The target was a DUF2283 domain-containing protein from Archaea.

Target sequence: MKKTLKGKGEFVYDYKHDILTFKMQNRNYKKSIEFQNFVIDIDEKNYITGIRILDASKVFKIDKYILKNIIKGQFKAEVKNKIITITLNFVSKKRNKLVNLFDTKQNYVQQIIAPATQNISDSRVECATT

Starting antibody Fv, numbered sequentially along each chain: VH: QVQLQESGPGLVKPSETLSLTCTVSGFSITINLWHWVRQAPGKGLEWLGVISGNGNTNYNTPFTSRLTISVDTSKNQFSLKLSSVTAADTAVYYCARDKFGAFDHWGQGTLVTVSS VL: EIVLTQSPDFQSVTPKEKVTITCRASQSVGKDLHWYQQKPDQSPKLLIKHATTLQSGIPSRFSGSGSGTDFTLTINSLEAEDAATYYCQQTDDLPYTFGQGTKLEIK

Every structure and effect on binding here is a computational model's plausible guess, and none was measured.

## Heavy I31H

The first mutant put a histidine in CDR-H1, where heavy I31 made a backbone-to-backbone hydrogen bond with target Q111. Honestly, I31H looked like a step backward in the predictions, so the starting antibody remained the working design. The model could not place the mutant reliably. Histidine has the same backbone groups, so the isoleucine side chain may have helped position the loop.

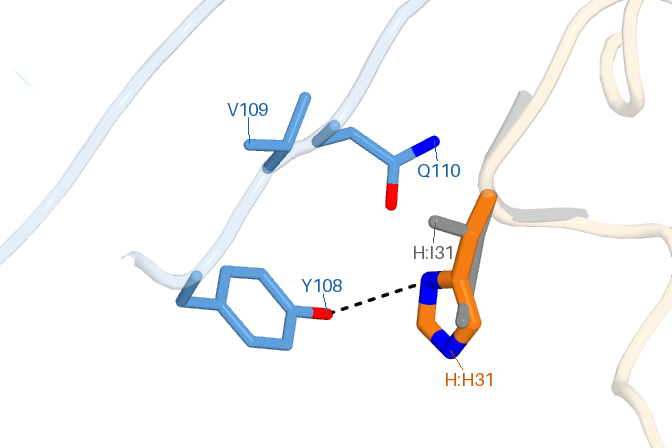
Heavy I31H near target Y108, V109 and Q110, with the old side chain in gray, the new one in orange and target residues in blue. The close-ups each come from a single predicted structure, whose polar contacts are dashed; the text follows the consensus of the predictions, so the two can differ.

## Heavy T30R + V50L

Heavy T30, in CDR-H1, rested against target Q36 and had a backbone hydrogen bond to Q110, while heavy V50, in CDR-H2, touched target I113. Our model estimated that T30R + V50L sharply diminished binding. No dependable binding pose emerged. Either larger side chain could have crowded the interface, but the pair did not reveal which was responsible.

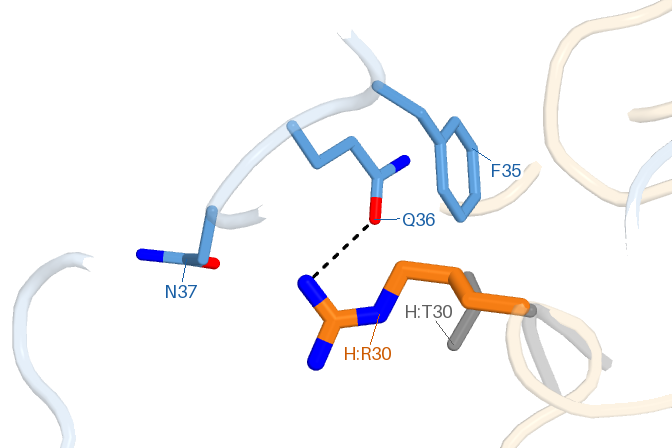
Heavy T30R beside target F35, Q36 and N37.

## Heavy S52W

In CDR-H2, heavy S52 nestled against target I112 and I113 and hydrogen-bonded to the I113 backbone. Predicted affinity after S52W: greatly reduced. The mutant's placement was uncertain, but tryptophan probably could not fit where a small serine had approached the target backbone so closely.

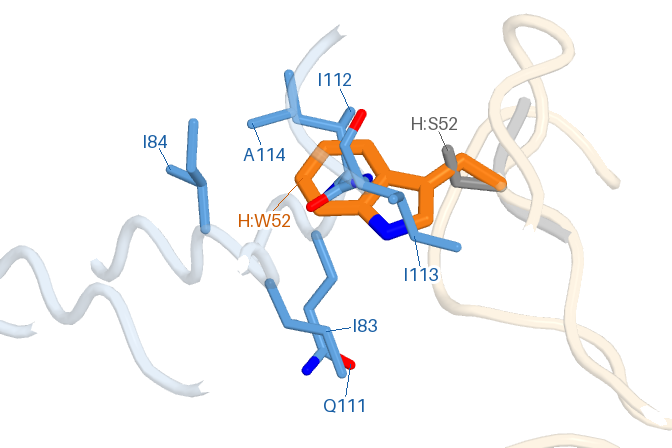
Heavy S52W laid onto the working design's pose, with target I83, I84 and Q111 through A114.

## Light L94F

Light L94, in CDR-L3, leaned on target N81. The L94F mutant looked like a big improvement in predicted binding and became the working design.

Phenylalanine kept the N81 contact and also reached target I83. Elsewhere, heavy F100 gained packing against target Q111, while light D92 stopped packing against target K80 but kept their salt bridge. The broad aromatic ring likely helped by covering hydrophobic surface on I83 that leucine had left open.

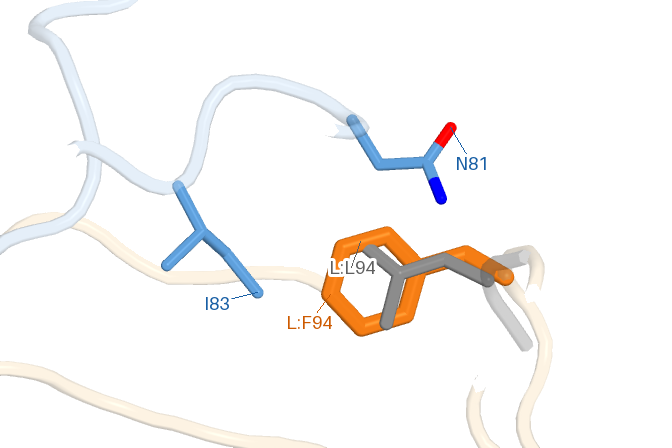
Light L94F with target N81 and I83.

## Heavy T30L

This mutation swapped the small, polar heavy T30, next to target Q36, for a hydrophobic leucine. By our model's estimate, T30L weakened binding, and it was set aside. Leucine retained the Q36 contact and the backbone bond to target Q110, and even added packing on target F35. Those contacts did not explain the loss, though a site beside a glutamine may prefer a polar residue.

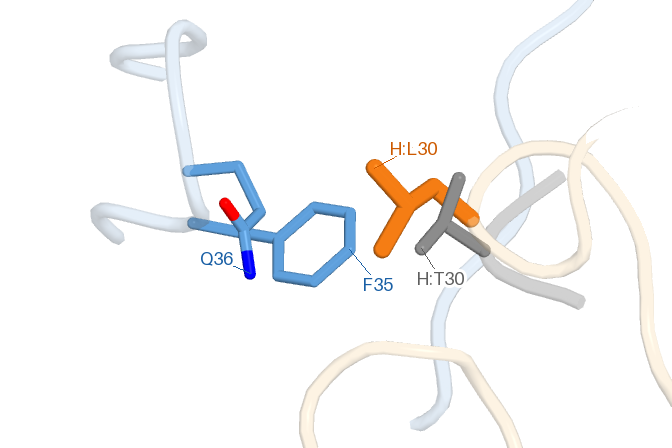
Heavy T30L with target F35 and Q36.

## Heavy S52H

Histidine replaced heavy S52, the serine bonded to the backbone of target I113. Computed affinity after S52H: much lower. The model found no convincing arrangement for the complex. Histidine can form hydrogen bonds, but its ring presumably needed more room than this site offered.

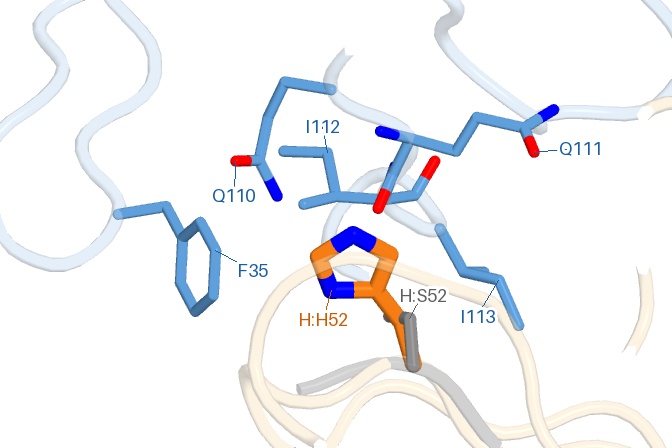
Heavy S52H superimposed on the working design's pose, with target F35 and Q110 through I113.

## Heavy T30S + light F94Q

This mutant trimmed heavy T30, beside target Q36, and replaced the light F94 ring that lay against target N81 and I83. Honestly, the pair looked like a major step backward in the model, which left its pose unresolved. Trading the ring for polar glutamine plausibly cost the hydrophobic contact with I83, although a contribution from T30S could not be excluded.

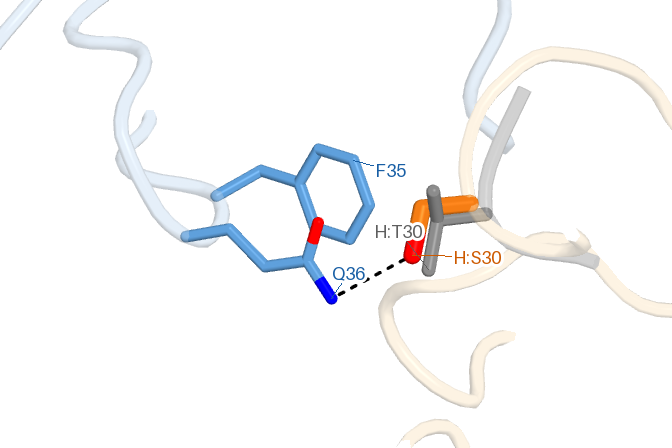
Heavy T30S beside target F35 and Q36.

## Light D92Q

Light D92, in CDR-L3, formed a salt bridge with target K80 and a backbone hydrogen bond to N81. Our model estimated that D92Q left binding about the same, so the working design kept aspartate.

Neutral glutamine lost the salt bridge but preserved the backbone bond, and light T91 picked up a backbone hydrogen bond to target K80. That new bond may have compensated, or the salt bridge may have been worth little, as is common near solvent.

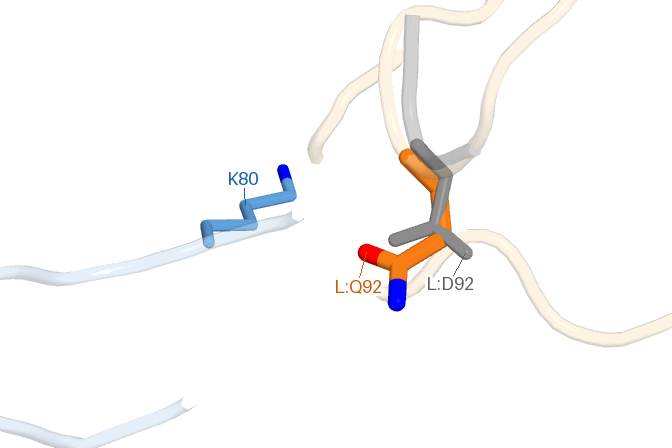
Light D92Q with target K80.

## Heavy N32S

Heavy N32, in CDR-H1, hydrogen-bonded to target Q111. Expected affinity after N32S: sharply reduced. The shorter serine only grazed Q111, and heavy F100 lost its packing on that same glutamine. Asparagine may therefore have organized this patch, holding Q111 where a neighboring loop could meet it.

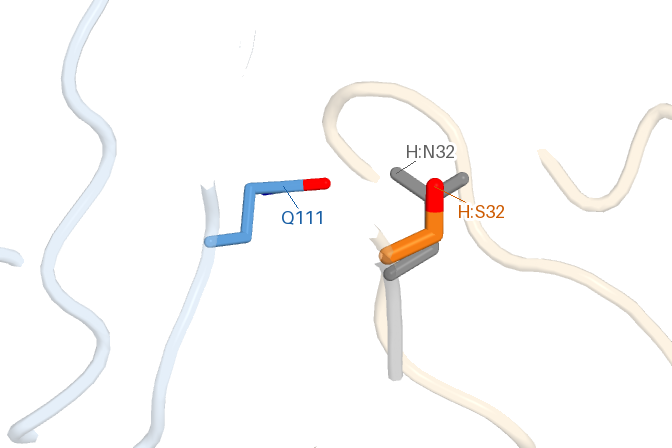
Heavy N32S with target Q111.

## Heavy S52T

Threonine added just a methyl group to heavy S52, preserving the hydroxyl that had bonded to the target I113 backbone. In the predictions, S52T looked like a large setback, with no trustworthy pose to inspect. A hydroxyl alone was apparently not enough, and even a small branch may have crowded target I112 and I113.

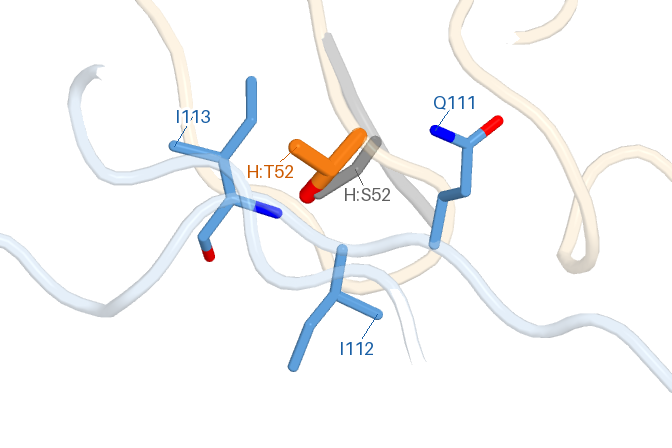
Heavy S52T laid onto the working design's pose, with target Q111, I112 and I113.

## Light D93E

In the working design, light D93 of CDR-L3 made only glancing contact with target N81. Our model estimated that D93E made no real difference to binding, and it was not kept. Glutamate also just brushed N81, so carrying the same charge on a longer side chain seemingly offered nothing new.

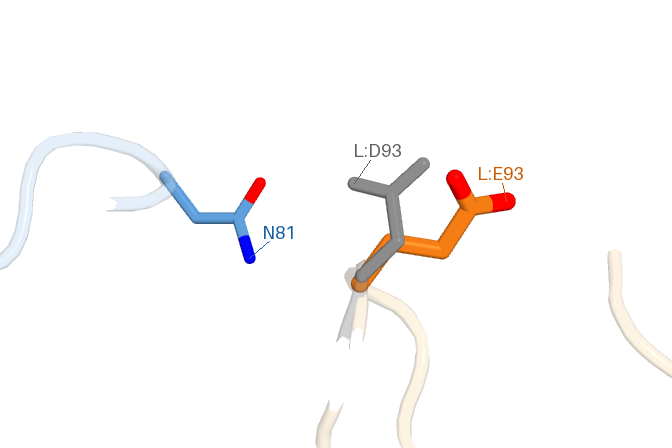
Light D93E with target N81.

## Heavy N58I

Heavy N58 sat in CDR-H2 without any consistent target contact. Predicted affinity after N58I: improved. The mutation joined light L94F in the working design.

Isoleucine settled against target I113, which heavy V50, S52 and N56 already touched. Replacing an unengaged polar group with a hydrophobic one probably buried that target side chain more completely.

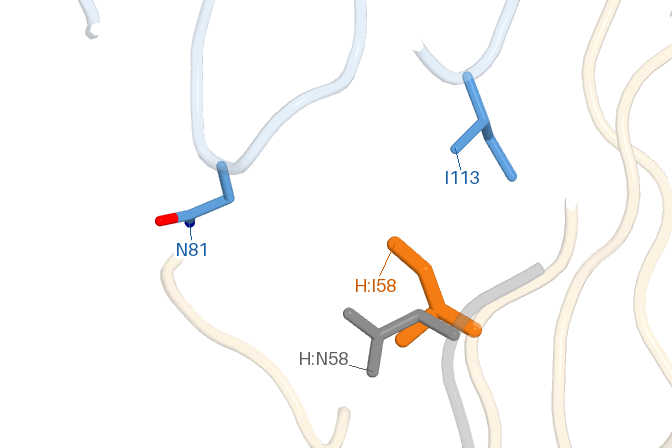
Heavy N58I with target N81 and I113.

## Heavy T30N

Asparagine took the place of heavy T30, which touched target Q36 and bonded through its backbone to Q110. Honestly, T30N looked like a wash in the model, and threonine stayed. Asparagine held those contacts, added a hydrogen bond to Q36 and reached target F35. As with leucine, extra contacts brought no predicted gain, although a small polar residue seemed better tolerated.

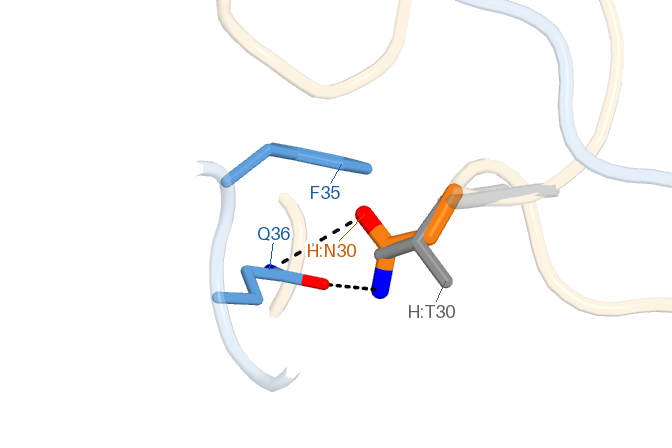
Heavy T30N with target F35 and Q36.

## Heavy V50D

Heavy V50 was part of the hydrophobic cluster around target I113. Our model estimated that V50D severely diminished binding, and it could not settle on a pose. Burying aspartate against isoleucine would strip water from a charge without offering it a partner, a likely reason for the loss.

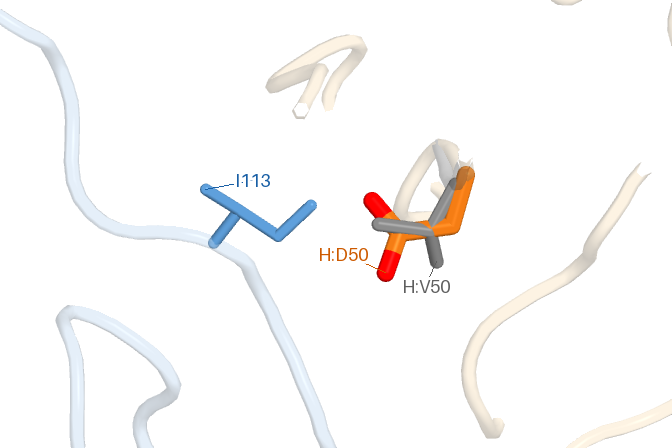
Heavy V50D superimposed on the working design's pose, with target I113.

## Heavy S52V

This mutation put a hydrophobic valine at heavy S52, which lay against target I112 and I113. Modelled affinity after S52V: far lower. The binding geometry was again uncertain. Valine branches like threonine and cannot make serine's side-chain hydrogen bond. Together with tryptophan, histidine and threonine, it suggested a site too tight for anything much larger than serine.

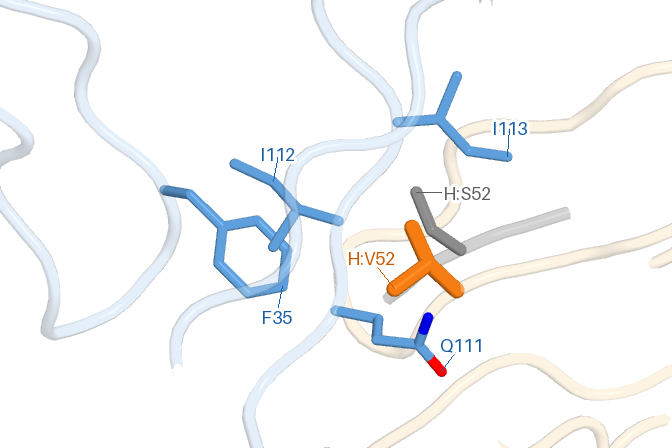
Heavy S52V with target F35, Q111, I112 and I113.

## Heavy D98S + F100L

Both mutations fell in CDR-H3, where heavy D98 skimmed target Q111 and heavy F100 pressed against target T85 and V109. The D98S + F100L mutant looked like an improvement in predicted binding, and both changes entered the working design.

S98 still made little contact with Q111. L100 gave up T85, kept V109 and gained a backbone hydrogen bond to Q111. Meanwhile, heavy K99 came to rest on V109, and heavy N32 lost its hydrogen bond to Q111, so that bond was evidently dispensable in this setting. The smaller side chains may have let the loop sit closer to the target strand, but neither mutation was tested alone.

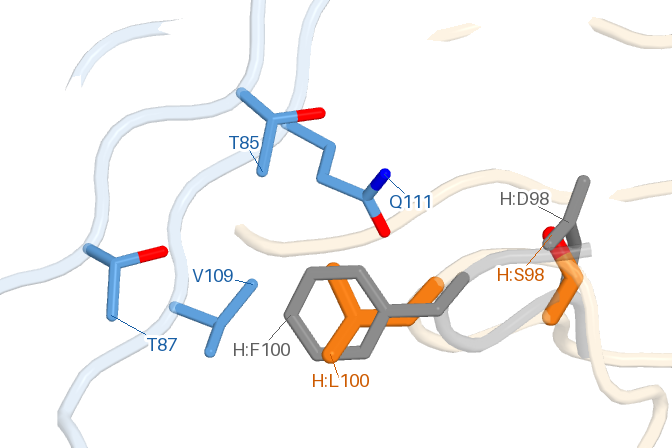
Heavy D98S + F100L with target T85, T87, V109 and Q111.

## Heavy T30R + I31F

Heavy T30 still touched target Q36 and had its backbone bond to Q110, while heavy I31 made backbone hydrogen bonds with target Q110 and Q111. Our model estimated that T30R + I31F diminished binding, leaving the working design unchanged.

Arginine kept threonine's contacts and added a hydrogen bond to target N37. Phenylalanine lay against target F38, V59 and Q110, but the backbone bonds at position 31 were gone. The ring may have pulled the loop away from its pairing with the target strand, which would fit the earlier I31H result, though the effects of the two mutations were not separated.

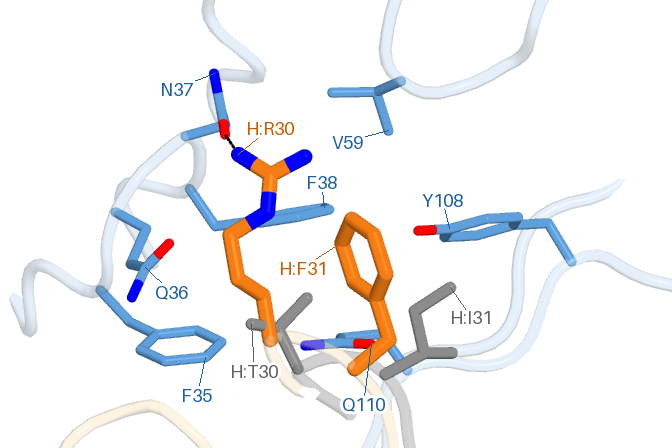
Heavy T30R + I31F amid target residues including Q36, N37, F38, V59 and Q110.

## What the predictions favor

The best design overall carried light L94F and heavy N58I + D98S + F100L. It ranked far above the starting antibody in the predictions, and its interface was modelled with confidence.

Final sequence: VH: QVQLQESGPGLVKPSETLSLTCTVSGFSITINLWHWVRQAPGKGLEWLGVISGNGNTIYNTPFTSRLTISVDTSKNQFSLKLSSVTAADTAVYYCARSKLGAFDHWGQGTLVTVSS VL: EIVLTQSPDFQSVTPKEKVTITCRASQSVGKDLHWYQQKPDQSPKLLIKHATTLQSGIPSRFSGSGSGTDFTLTINSLEAEDAATYYCQQTDDFPYTFGQGTKLEIK

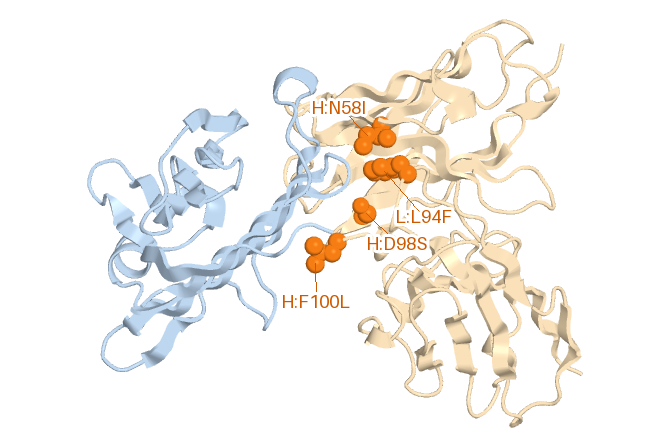
The final complex, with the target in pale blue, the binder in pale orange and side chains that differ from the start as orange spheres.

The predictions favored a binder that gripped the target strand from V109 to I113 with backbone hydrogen bonds and close hydrophobic packing. Around target I113, that meant a small serine at heavy 52, flanked by nonpolar heavy V50 and I58. Farther along the strand, it meant keeping heavy I31 paired with target Q111 and using heavy S98 and L100 together. Asparagine was preferred to serine at heavy 32, at least before CDR-H3 changed. On the light chain, an aromatic ring at position 94 suited target N81 and I83. Heavy L33, N54 and N56 and light D32 also held contacts, but were never varied.

Light 92 and 93 tolerated similar polar residues, and heavy 30 accepted asparagine, all without predicted benefit. The model argued against enlarging heavy 52, putting aspartate at heavy 50 or leucine at heavy 30, and probably against rings at heavy 31. Above all, it favored covering the target's hydrophobic side chains while preserving the hydrogen bonds to its backbone.